User: The target is a DUF5659 domain-containing protein from Bacteria candidate phyla.

Target sequence: MDKNKNIYATWRTDSLYLSAFLLARGLTLSTIEKLSNKKSLFVFVDSPNRQLWLDQYNFSTEDSSTCLIDPRKLVSAIKSLKEKLYQNDF

Starting minibinder: GVYKLRYDYYMNGEFMSSNLRIEAKSKKEAEKLVKKVLKKAEKKGAKVVAYRVEKGEVKYLPEMQPKMLKFILSQ

Structure prediction before any mutation:
Amino acid sequence: MDKNKNIYATWRTDSLYLSAFLLARGLTLSTIEKLSNKKSLFVFVDSPNRQLWLDQYNFSTEDSSTCLIDPRKLVSAIKSLKEKLYQNDF
Amino acid sequence: GVYKLRYDYYMNGEFMSSNLRIEAKSKKEAEKLVKKVLKKAEKKGAKVVAYRVEKGEVKYLPEMQPKMLKFILSQ
């Protein structure tokens, strides 16, 4: 854990697909923290939008449009995140 | 004073970690607010596995600054 105070509050997850959804919605990815050779955390700048979009992701029903997203943006976000993860395989 | 809550949780098998700024008159009051935050998360299905409360600053972007805790507690 960085013991210096962060400039901005952060929120972290190990979920590639949730991170891609949030990235496609417009949440700012700050960095990817490598915890081990097999585990990384996607680190976002936190905001009320993060909580709103997380709730939409987890709790939207099939009758609701609140979780709809352009599938091309989602796929692009997934590919971008995977590239960033694999760039650190050295 | 200003306190930081860090809590780690799982939601649908996925790991998450939040940092939250808490303003309270004392650590005791901060702990009461923390219990409320954790209970709300658990009610939504979060499995909280760890938390820490310590005195310290957490900065938000200006447009976010005062309302994150109030938003969470109002749900």

All structures and binding outcomes here are computed predictions, not experimental measurements. What do Y9W and S17T do to the binder?

Model: The variant is predicted to bind far more weakly. Binder Y9 hydrogen-bonds to target W11, and S17 pairs its backbone with target R12. Afterwards no reliable pose emerges. Either bulkier side chain could crowd this strand pairing.

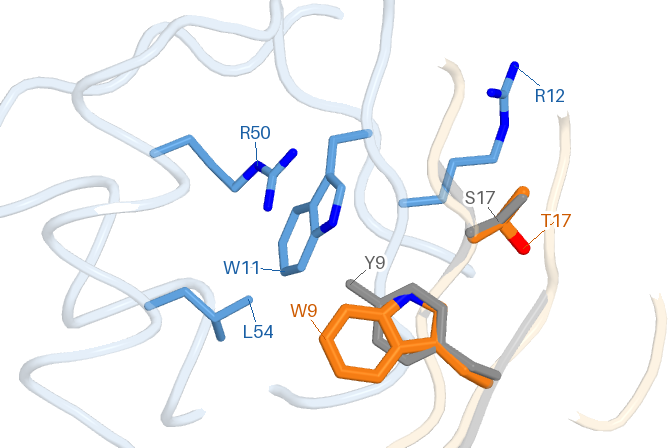
Y9W and S17T near target W11 and R12, with old side chains gray, new ones orange and target residues blue. Each close-up shows one of several predicted models, with close polar atoms joined by dashes; a bond that most other predictions lack is treated as absent in the text.

User: What about L5F, E14K and Q75N?

Model: This design is predicted to bind more tightly and becomes the template. K14 keeps E14's contact with target S15 but loses the hydrogen bond, while F5 and N75 make no lasting contact. Lysine may suit the nearby acidic target D14, though no replacement is tested alone.

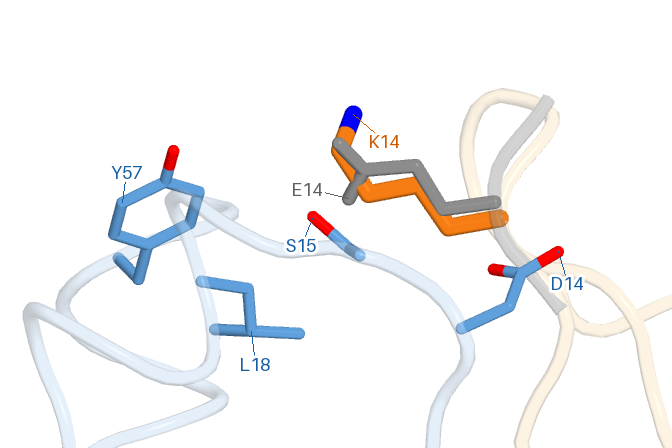
E14K beside target D14, S15 and L18.

User: And K59L?

Model: Predicted binding is tighter, so L59 joins the template. Position 59 loses its backbone bonds to target I7 and A9 in this model, while binder P62 meets target I7 and binder Q65 hydrogen-bonds to the backbone of target Y8. The benefit may come from this resettling.

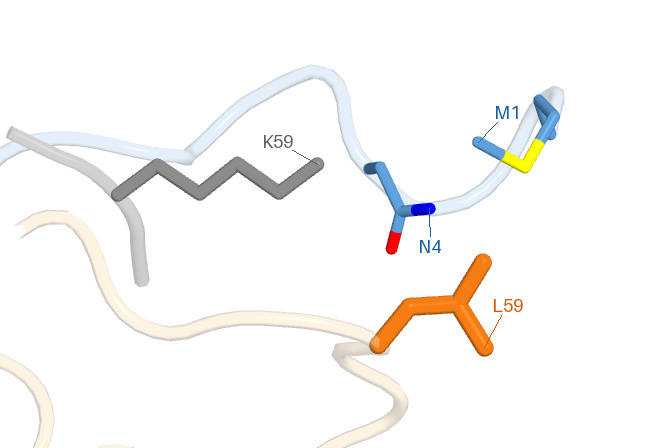
K59L near target M1 and N4, with the old binder laid onto the new pose.

User: How do F15L, M16R and N75Y fare?

Model: They are predicted to bind much more weakly. Binder F15 lies against target D14 and L41, with backbone bonds to T13 and D14, and M16 rests on target W11 and L54. The variant has no dependable pose. Losing the ring or putting charge against that hydrophobic patch could be responsible; N75 only grazes the target.

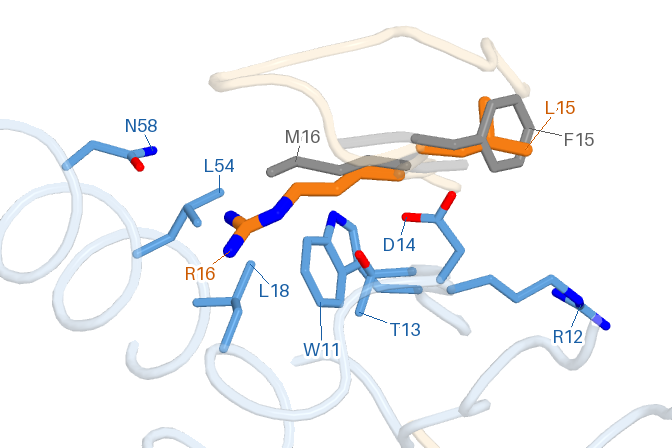
F15L and M16R near target W11, D14 and L54, with the variant laid onto the earlier pose.

User: What happens with L20A and E57A?

Model: The model predicts far weaker binding, with no trustworthy pose. Binder L20 only brushes target A9 and E57 has no lasting contact, so the contacts don't explain it. L20 might support the binder's own fold.

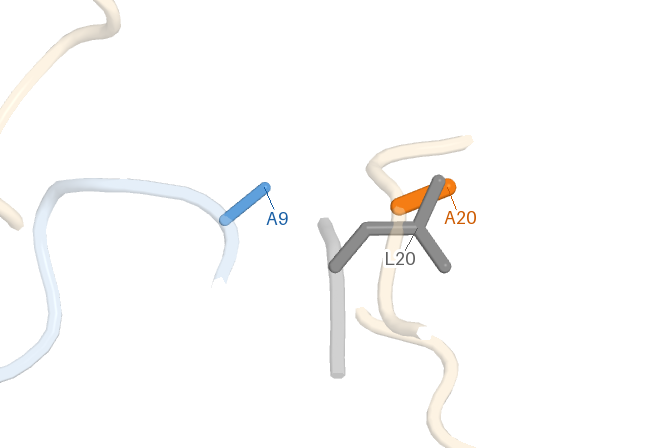
L20A near target A9, with the variant laid onto the earlier pose.

User: And M11L with Q65L?

Model: This pair is predicted to bind more weakly. L11 hardly reaches target N58, which M11 rests against. L65 still touches target Y8 and A9, but its nonpolar side chain cannot make glutamine's hydrogen bond to the Y8 backbone. Either loss could matter.

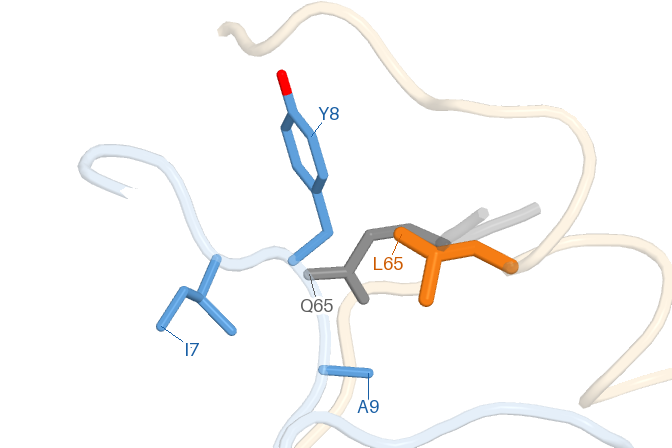
Q65L beside target I7, Y8 and A9.

User: What does a step with S18E and P62S give?

Model: Much weaker predicted binding, and the pose shifts. Where S18 only skims the target, E18 presses on target W11 and forms a salt bridge with R50, but also approaches the like-charged D46. S62 loses proline's contact with target I7. Crowding or repulsion may outweigh the salt bridge.

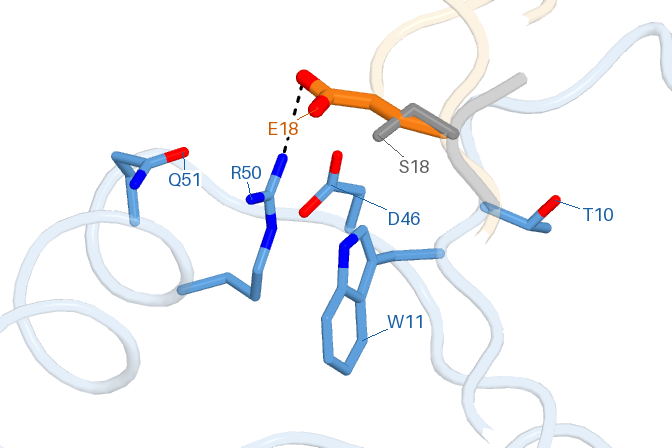
S18E among target W11, D46 and R50.

User: How about N12L, K44M and I72L?

Model: The variant is predicted to bind more weakly, again in a shifted pose. L12 trades a hydrogen bond to target N58 for packing against N58 and F59. M44 loses the salt bridge to target D55, and L72 loses a faint touch on target Q51. The added hydrophobic contact apparently cannot replace the polar pairings.

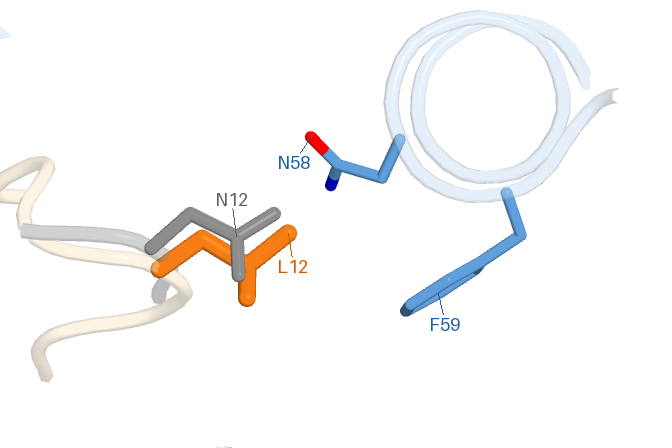
N12L beside target N58 and F59.

User: And F15L with R21Q?

Model: Binding is predicted to be far weaker, with no settled pose. Binder R21 has no lasting target contact, and F15L also appears in an earlier variant that loses its pose. That casts suspicion on removing the ring from target D14 and L41.

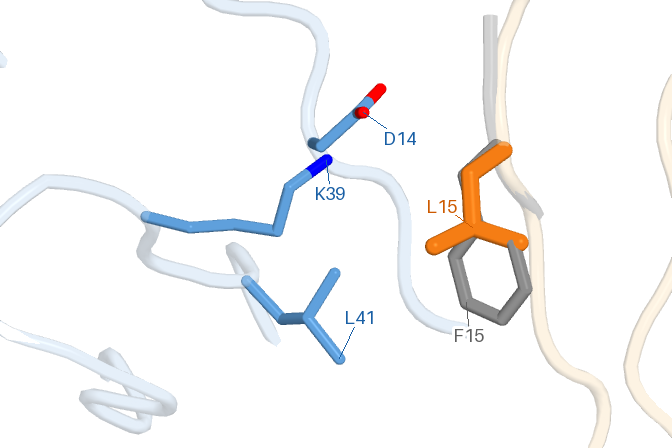
F15L near target D14, K39 and L41.

User: What about K14E, M16N and E63S?

Model: These are predicted to bind much more weakly, and no reliable pose remains. Binder K14 touches target S15 and L18, while E63 has no lasting contact. The starting design docks with E14, so the likelier cause is a short, polar N16 replacing methionine against target W11 and L54.

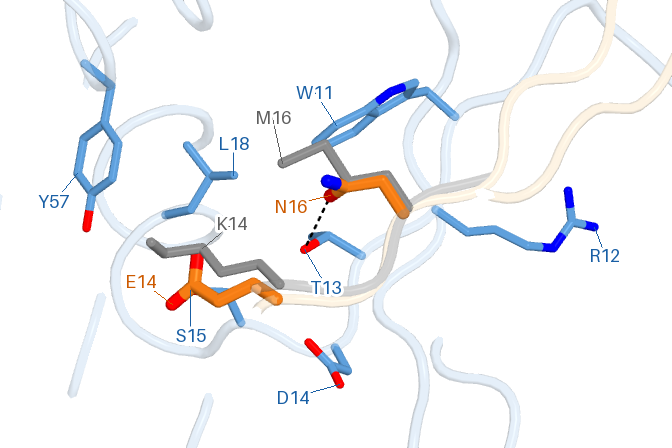
K14E and M16N near target W11, S15 and L18.

User: And E57K with Q65E?

Model: Predicted binding weakens. Position 57 stays off the target, while E65 loses glutamine's contacts with target Y8 and A9. Glutamate cannot donate a hydrogen bond to a backbone carbonyl, which may explain the loss.

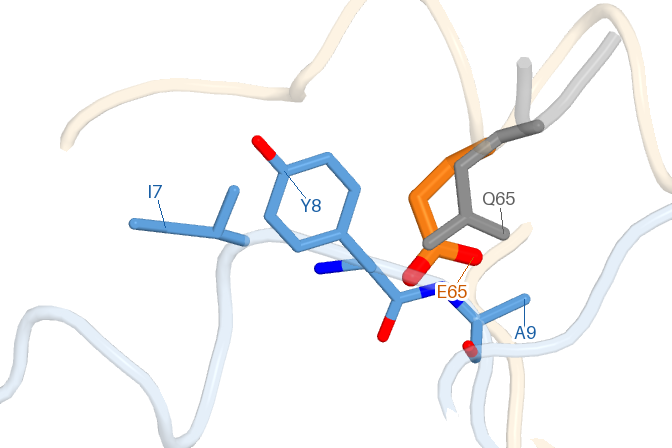
Q65E beside target I7, Y8 and A9.

User: What do K4R and P62S do?

Model: Together they are predicted to bind more tightly and form the new template. R4 reaches target I7, which K4 does not, while S62 leaves I7 and just brushes V45. Binder V58 gains contact with target Y8 and A9, and binder K44 with target F59, though Q65 leaves Y8. Since P62S is tolerated here, S18E looks the likelier cause of the earlier drop.

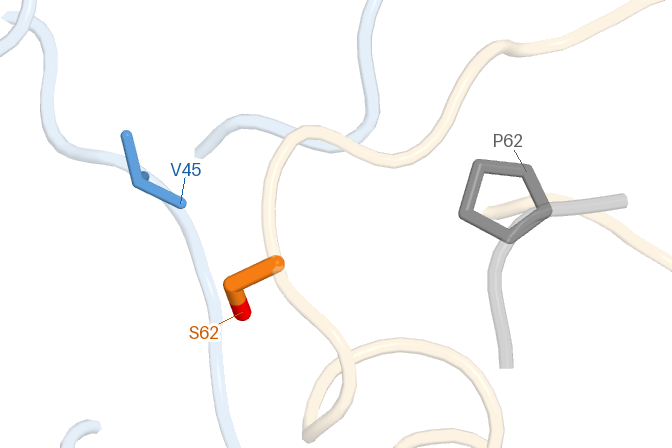
P62S near target V45, with the old binder laid onto the new pose.

User: How does a step with S17Q and Q65I go?

Model: It is predicted to bind far more weakly, with a shifted pose. Q17 keeps serine's backbone pairing with target R12. In this template, binder Q65 hydrogen-bonds to the backbone of target A9 and D46, and I65 loses both bonds. That may be the main cost, although Q17 could contribute.

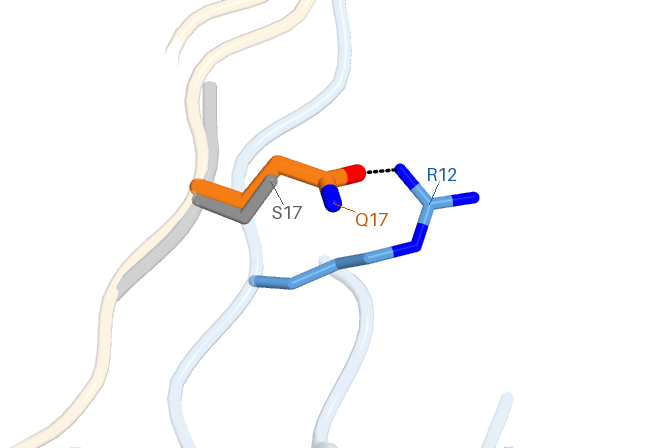
S17Q beside target R12.

User: And S18N alone?

Model: Predicted binding is much weaker. N18 presses against target W11, which serine only skims, and binder R4, K44 and V58 lose contacts with target I7, F59 and Y8, respectively. Both a neutral and an acidic replacement fare poorly here, suggesting that space is limited.

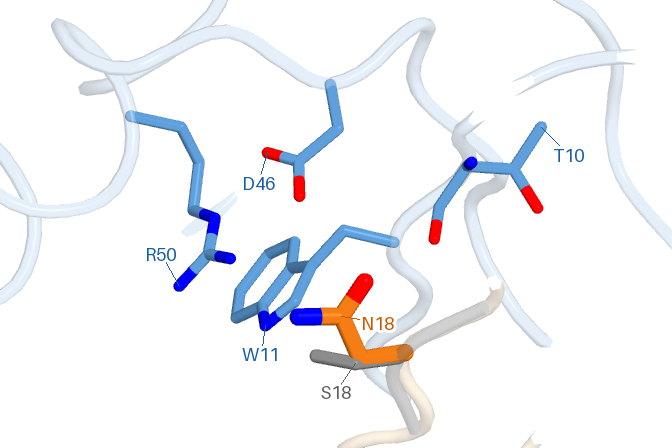
S18N among target T10, W11, D46 and R50.

User: What about Q65F?

Model: It is predicted to bind far more weakly. F65 touches target A9 but loses the hydrogen bonds to the A9 and D46 backbone, and binder L59 leaves target N6. This single replacement suggests that the site needs glutamine's amide more than hydrophobic bulk.

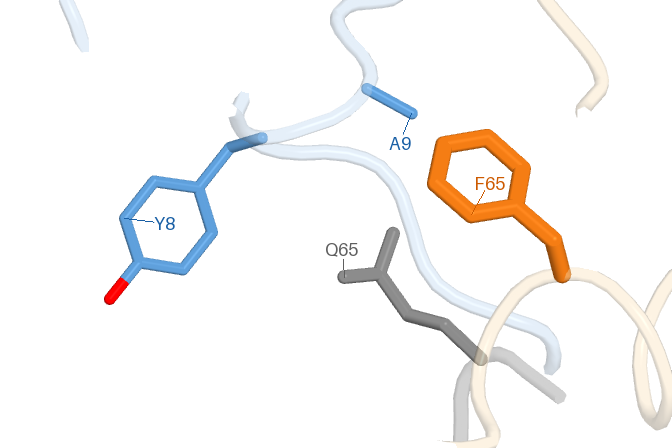
Q65F near target Y8 and A9, with the old binder laid onto the new pose.

User: And R4K with F15G?

Model: The prediction is much weaker binding, without a credible pose. Earlier templates dock with K4, so losing R4's contact with target I7 is an unlikely full explanation. G15 removes the ring from target D14 and L41 and may loosen the paired strand.

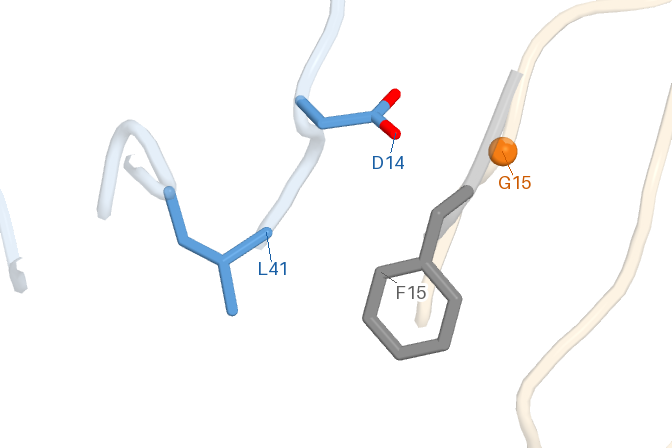
F15G near target D14 and L41.

User: Which design is best overall, and what does this target want?

Model: The best carries K4R, L5F, E14K, K59L, P62S and Q75N. It is predicted to bind far more tightly than the start, with a confidently modelled interface.

Final sequence: GVYRFRYDYYMNGKFMSSNLRIEAKSKKEAEKLVKKVLKKAEKKGAKVVAYRVEKGEVLYLSEMQPKMLKFILSN

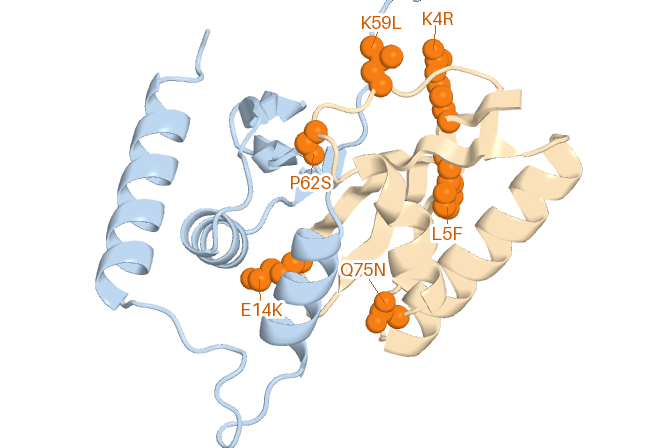
The final complex, with the target pale blue, the binder pale orange and side chains that differ from the start as orange spheres.

The predictions favor a binder strand whose F15, S17 and N19 pair with the backbone of target D14, R12 and T10. Along it, they favor an aromatic ring at 15 against target L41, methionine at 16 against target W11 and L54, and a small serine at 18.

Around that strand, the favored design keeps polar partners: binder Y9 for target W11, N12 for target N58, K44 for target D55, and Q65 for the backbone of target A9 and D46. Binder R4 and residues 58 to 61 cover the target's N6 to A9 loop, where L59 again makes backbone bonds in the final model. Binder M68 and F71 lie against target P48.

The predictions argue against enlarging binder position 18, making 65 hydrophobic or acidic, shrinking 15, and making 16 polar or charged. Only S18N and Q65F show these costs in isolation; the rest are inferred from combined replacements.